The binder covers a mostly helical surface of a STAS domain-containing protein from an unclassified Neptuniibacter. Leucine, isoleucine and glycine form the middle of this patch, with serines, a loop tyrosine and charged side chains around them.

Target sequence: MIQTHLNQDNQELTISIGERFDYSIHKAFRDAYRDIKTPRTNIAINLSSTKFIDSSALGMLLIAKEHVENINGKVTLVRPSETALRILKLANFDQLFKVV

Starting 94-residue minibinder: SRSLIVRLIRLIIFFLRLLRSGKYDVFEVVEYFIEKLEKYAPDNELVREIFKMIRDDVEDIESEDDDEEDVREYFIDFFEALVSELAKEEDEDD

Predicted complex (target, then binder):
Amino acid sequence: MIQTHLNQDNQELTISIGERFDYSIHKAFRDAYRDIKTPRTNIAINLSSTKFIDSSALGMLLIAKEHVENINGKVTLVRPSETALRILKLANFDQLFKVV
Amino acid sequence: SRSLIVRLIRLIIFFLRLLRSGKYDVFEVVEYFIEKLEKYAPDNELVREIFKMIRDDVEDIESEDDDEEDVREYFIDFFEALVSELAKEEDEDD
Repeated sequence: MIQTHLNQDNQELTISIGERFDYSIHKAFRDAYRDIKTPRTNIAINLSSTKFIDSSALGMLLIAKEHVENINGKVTLVRPSETALRILKLANFDQLFKVV
Repeated sequence: SRSLIVRLIRLIIFFLRLLRSGKYDVFEVVEYFIEKLEKYAPDNELVREIFKMIRDDVEDIESEDDDEEDVREYFIDFFEALVSELAKEEDEDD
């Protein structure tokens, strides 16, 4: 459901989200990054396989953003679908996160 | 506007204190926050998005059978993150 990969060459943790990004994965999502405390670690959230995203996921993204910024890293959203991008834009989240 | 953002921050901080106290039922606190949020600016886009985030959370949590302390921790983390972002919006609008 969630997969993680830490690239130590560039200090980037990739969290790959499955088909659904909603509250049902909140513990797994939090656990993916909660113990990362190395300064300047960045987090990439890979949404390339994600078909469904709701407002609960937007809250989870905010929580992750706060964690990463407290260690001076950045959160990037990777390859969101057109539908996910529309939801992000409606909430002005495209201005809060780098989207690639 | 700056005035709305300041009022939202104050409201959220009040509810953070209620959640952290451990004295109140988490769902009762969250539902009360939703009621207050609806009164501030029901047609405001930011308020509507905050309302949707919280309403979706309540609906999903009710179906997941999470224990109360996990739910309390989640809402504390959510409200803390929300205050942090709103405070940045206030600074940037200077």

The binder meets the target with helices 3 and 4 and the loop between them. Each variant is made from the baseline, the best design so far, and compared with it. All structures and outcomes here are computed predictions, with no laboratory measurement behind them.

## A ring at position 70

Q: What does D70Y do in binder helix 4?

A: Predicted binding is reduced, so the starting design stays. Asp70 lies against target Lys27 and forms a salt bridge that neutral tyrosine cannot make. That loss is a plausible cause, though the variant cannot be placed reliably on the target.

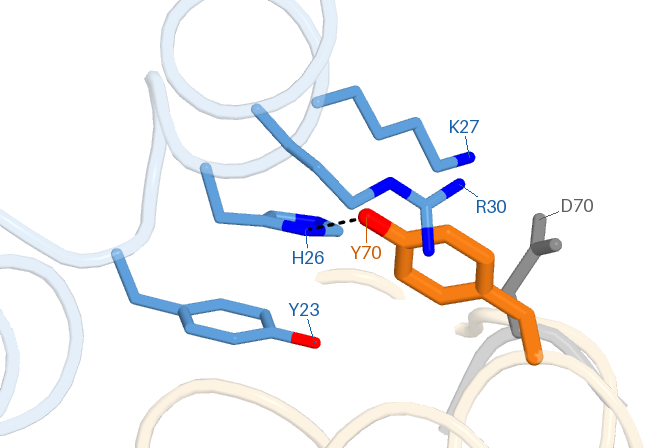
D70Y, with the old side chain in gray, the new one in orange, and target Tyr23, His26, Lys27 and Arg30 in blue. In every panel, a dashed line is a polar contact in that particular model; the discussion ignores those that don't recur across predictions.

## Reversing a charge

Q: How does E80R, further along helix 4, fare?

A: It is predicted to bind much more tightly and becomes the baseline. Binder Glu80 sits near another negative charge, target Glu66, whereas Arg80 rests against that glutamate in a salt bridge. Turning repulsion into attraction probably outweighs the few packing contacts lost along helix 3.

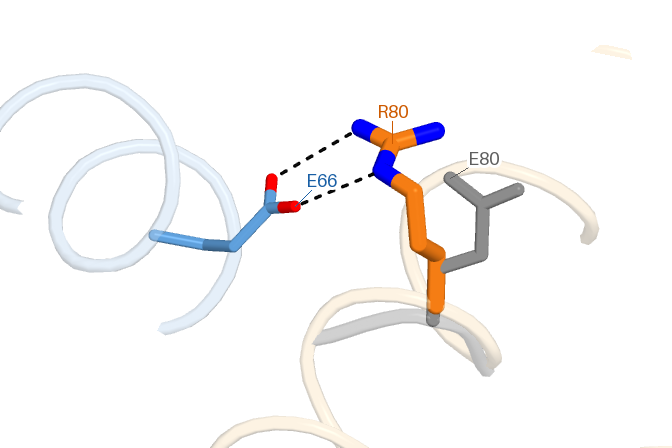
E80R beside target Glu66.

## Methionine to leucine

Q: Does M53L in helix 3 make a difference?

A: Predicted binding is essentially unchanged, and the baseline keeps Met53. Leucine preserves the contact with target Leu58 and adds one with target Ser55. Elsewhere, binder Asp60 loses its hydrogen bond to target Ser56, so gains and losses may cancel.

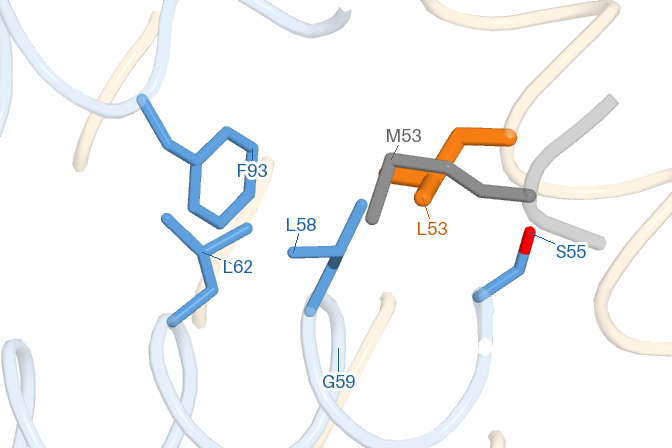
M53L among target Ser55, Leu58, Gly59, Leu62 and Phe93.

## Two polar substitutions

Q: What follows from D70S+Y74E in helix 4?

A: Predicted binding falls sharply, and the pair is dropped. Serine removes the charge that pairs with target Lys27, while glutamate replaces a ring lying against target Tyr23 and Ile63. Either could be costly, but there is no dependable model of this complex to show what happens.

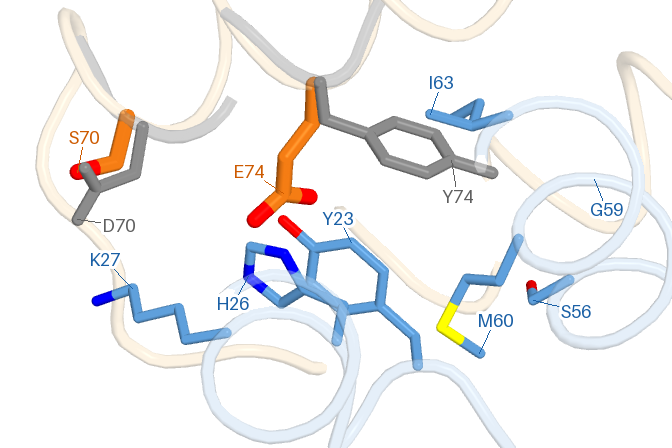
D70S+Y74E overlaid on the baseline pose, near target Tyr23, Lys27 and Ile63.

## Isoleucine at position 60

Q: What happens with D60I in helix 3?

A: Predicted binding is improved, and the mutation is kept. Binder Asp60 hydrogen-bonds to target Ser56 but also sits close to negatively charged target Asp54. Ile60 gives up the hydrogen bond and packs against Asp54 instead. Relief from charge repulsion seems worth the trade.

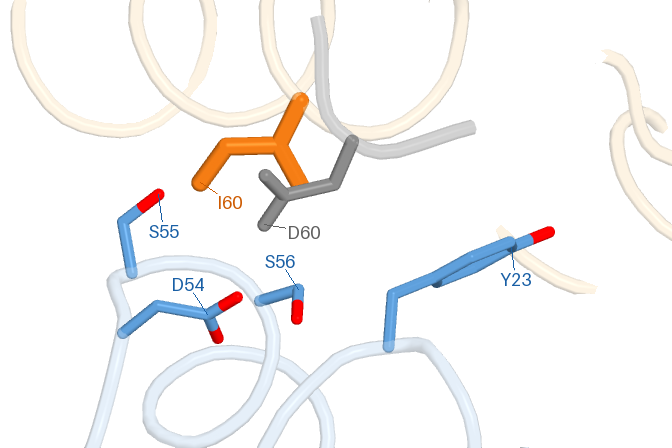
D60I with target Tyr23, Asp54, Ser55 and Ser56.

## Phenylalanine to leucine

Q: How does the design respond to F78L in helix 4?

A: The variant is predicted to bind more tightly and takes over as the baseline. Phe78 touches target Gly59 and Ile63, while Leu78 touches only Gly59. A smaller side chain may fit better against the backbone that glycine exposes, but the contacts alone do not explain the gain.

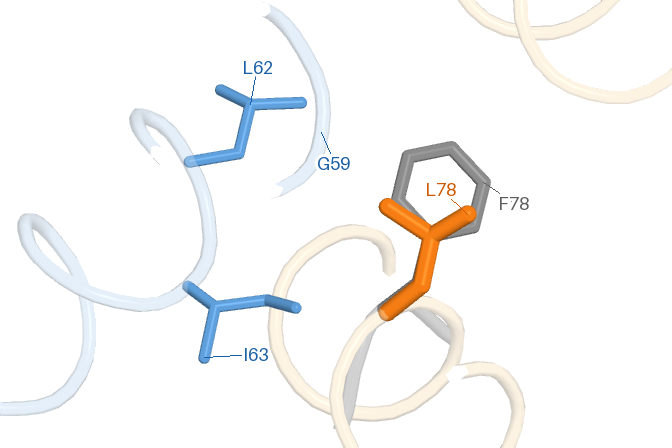
F78L facing target Gly59, Leu62 and Ile63.

## Replacing two tyrosines

Q: What is the effect of Y32K+Y74F?

A: Predicted binding improves, and both mutations carry forward. Binder Phe74 retains the ring's contacts with target Tyr23 and Ile63 and also reaches target Ser56, suggesting that the hydroxyl is dispensable. Position 32, in binder helix 2, has no lasting target contact before or after, although its contribution cannot be separated out.

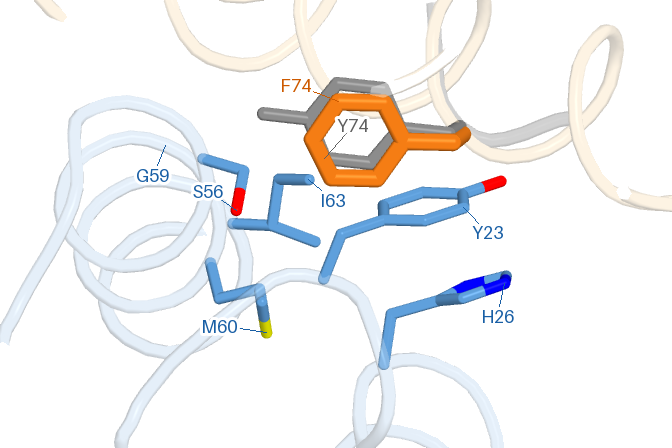
Y74F with nearby target residues including Tyr23, Ser56 and Ile63.

## Across helices 2 and 3

Q: Where does F33L+E49Q+M53L lead?

A: Tighter binding is predicted, and all three join the baseline. Position 33 has no steady contact, and Gln49 only grazes target Asn92, as glutamate does. Leu53 trades a backbone hydrogen bond to target Ser55 and packing against target Leu62 for light contacts in the same area.

Elsewhere, binder Asp66 gains a salt bridge to target Lys27, and binder Ile60 reaches target Ser56. The benefit may therefore be indirect, and no single mutation can claim it.

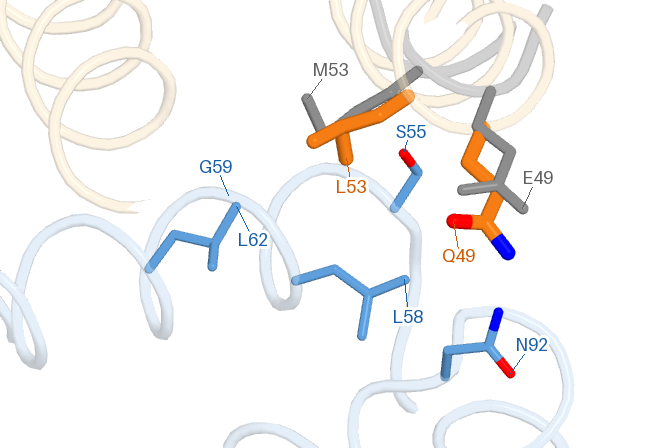
E49Q+M53L near target Ser55, Leu58, Leu62 and Asn92.

## Larger side chains on two helices

Q: How does D57R+A81I compare?

A: It is predicted to bind far more weakly and is discarded. Binder Asp57 hydrogen-bonds to target Ser55 and the backbone of Ser56. Arg57 instead leans on target Tyr23, and binder Ile60 loses its packing. Ile81 meets the same target residues as alanine: Leu62, Ile63 and Glu66. Lost hydrogen bonds, extra bulk at position 81, or both may be responsible.

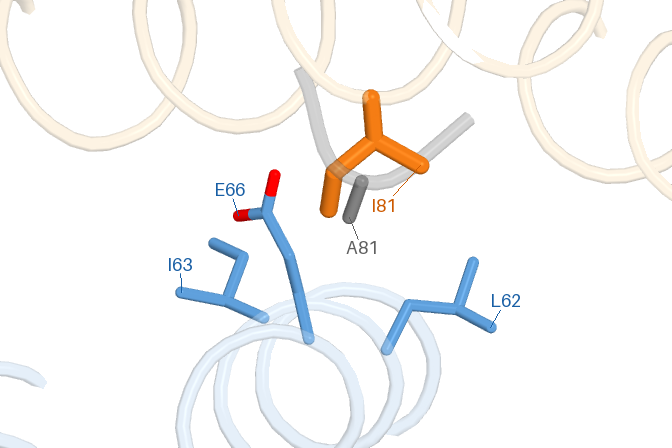
A81I opposite target Leu62, Ile63 and Glu66.

## Moving a ring along helix 4

Q: What comes of V71Y+F74L?

A: Predicted binding is reduced, so neither is kept. Tyr71 only brushes target Tyr23, as valine does, while Leu74 holds on to Tyr23 but loses target Ile63. A ring at position 74 may be better able to span the two.

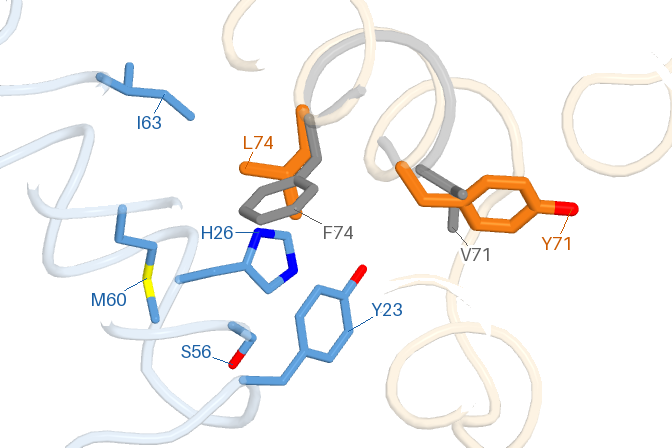
V71Y+F74L with target residues including Tyr23, Met60 and Ile63.

## Two amides and a leucine

Q: What does Q49N+D66L+D70N do?

A: Much weaker binding is predicted, and the baseline stands. Binder Asp66, in the loop, hydrogen-bonds to target Tyr23 and His26, and both aspartates form salt bridges with target Lys27. None of the three replacements keeps a steady contact, and the binder shifts position. The two acids probably help anchor this end of the interface.

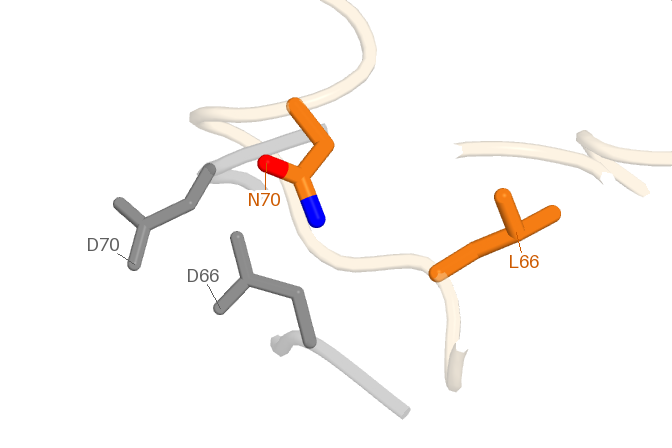
D66L+D70N, with the earlier binder superimposed on the new pose and no target residue near enough to draw.

## One extra carbon

Q: Does V71I in helix 4 matter?

A: Predicted binding stays about the same, and Val71 remains. Both side chains only skim target Tyr23, so the added carbon apparently finds little to pack against.

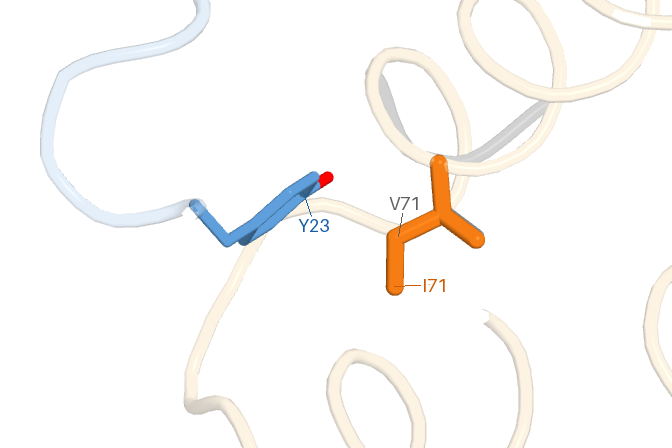
V71I next to target Tyr23.

## Changing three acids

Q: How does the binder fare with D56E+E69D+E85L?

A: There is no clear change in predicted binding, and the set is left behind. Binder Glu56 turns a faint contact with target Ser55 into a hydrogen bond, while binder position 69 still has no steady partner. Leu85 contacts target Leu96, giving up a salt bridge to target Lys65 but also removing a like charge near target Glu69. These effects may offset one another.

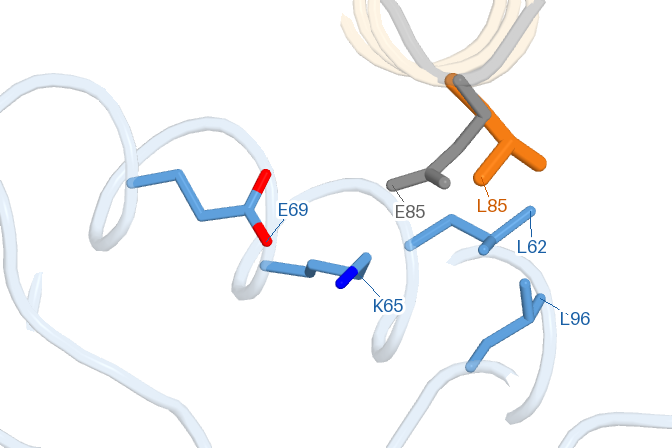
E85L among target Leu62, Lys65, Glu69 and Leu96.

## Helices 1 and 3

Q: What is the result of R2H+I61V?

A: Predicted binding is effectively unchanged, so the baseline stays. Binder position 2 makes no persistent contact either way. Val61 lies against target Tyr23 as isoleucine does, suggesting that either branched side chain can serve.

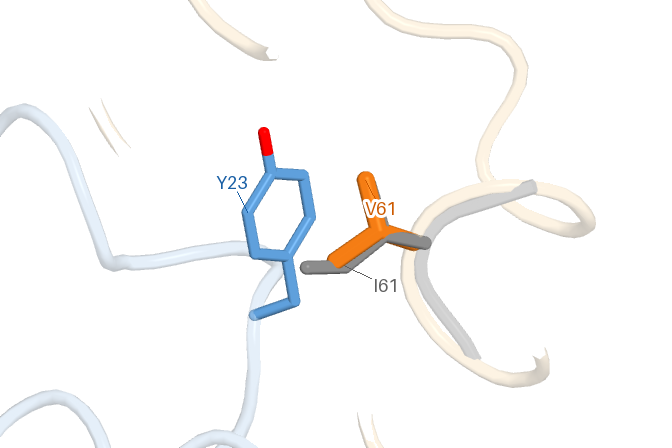
I61V beside target Tyr23.

## Trimming helices 1 and 2

Q: And R10G+I34V?

A: The variant is predicted to bind about as well as the baseline and is not adopted. Neither position steadily touches the target before or after, which may explain the indifference.

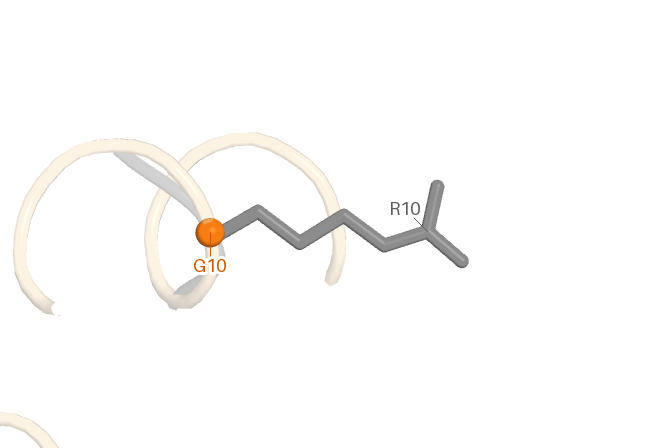
R10G, with no target residue close enough to show.

## Neighbours in helix 3

Q: What does I60Y+I61V bring?

A: The pair is predicted to bind more weakly and is set aside. Ile60 rests against target Asp54, Ser55 and Ser56, but Tyr60 keeps only Asp54. Val61 still meets target Tyr23 and is tolerated alongside R2H, so a poorly fitting ring at position 60 is the likelier cause.

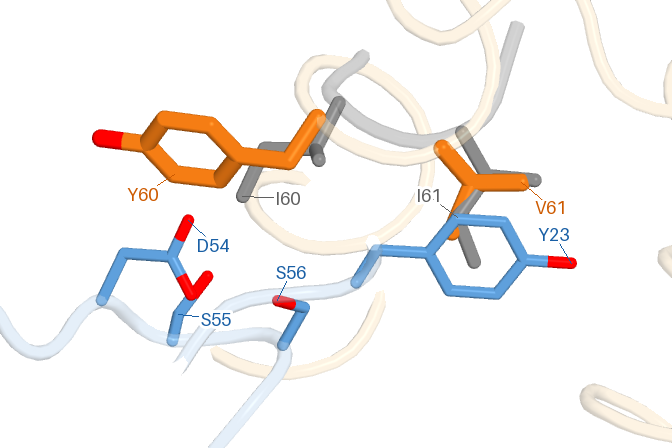
I60Y+I61V with target Tyr23, Asp54, Ser55 and Ser56.

## What this target wants

The best design is the baseline reached with F33L+E49Q+M53L. Altogether it carries Y32K+F33L+E49Q+M53L+D60I+Y74F+F78L+E80R. It is predicted to bind far more tightly than the starting design, and its interface is modelled with confidence.

Final sequence: SRSLIVRLIRLIIFFLRLLRSGKYDVFEVVEKLIEKLEKYAPDNELVRQIFKLIRDDVEIIESEDDDEEDVREFFIDLFRALVSELAKEEDEDD

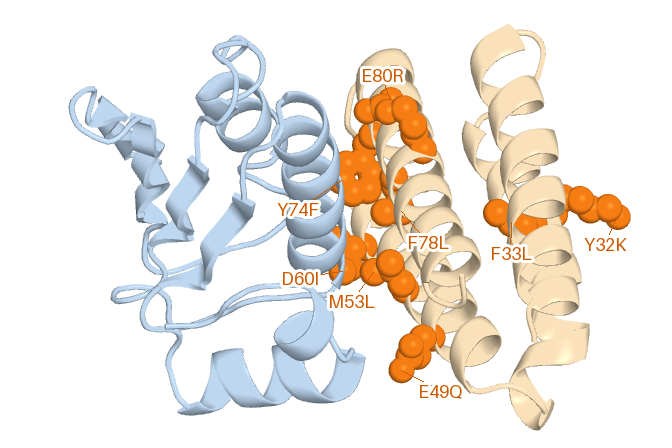
The final complex, with the target in pale blue, the binder in pale orange and the mutated side chains as orange spheres.

The predictions favor a nonpolar centre with side chains of suitable size. Binder Phe74 spans target Tyr23 and Ile63, Leu78 covers target Gly59, and small Ala81 sits against target Leu62 and Ile63. Beside target Asp54, isoleucine is the preferred choice at position 60, while isoleucine or valine appears to serve at position 61.

Around that centre, they favor matched charges and hydrogen bonds. Binder Asp66 and Asp70 face target Lys27, Arg80 faces target Glu66, and Asp57 bonds to target Ser55 and Ser56. Binder Glu73 and Lys88 also form salt bridges, with target Arg30 and Glu69 respectively, though no variant tests them.

The same predictions argue against acids at binder positions 60 and 80, and against tyrosine at 70. With less certainty, because the mutations come in groups, they also discourage removing the acids at 57 and 66, losing the ring at 74, and adding bulk at 60 or 81.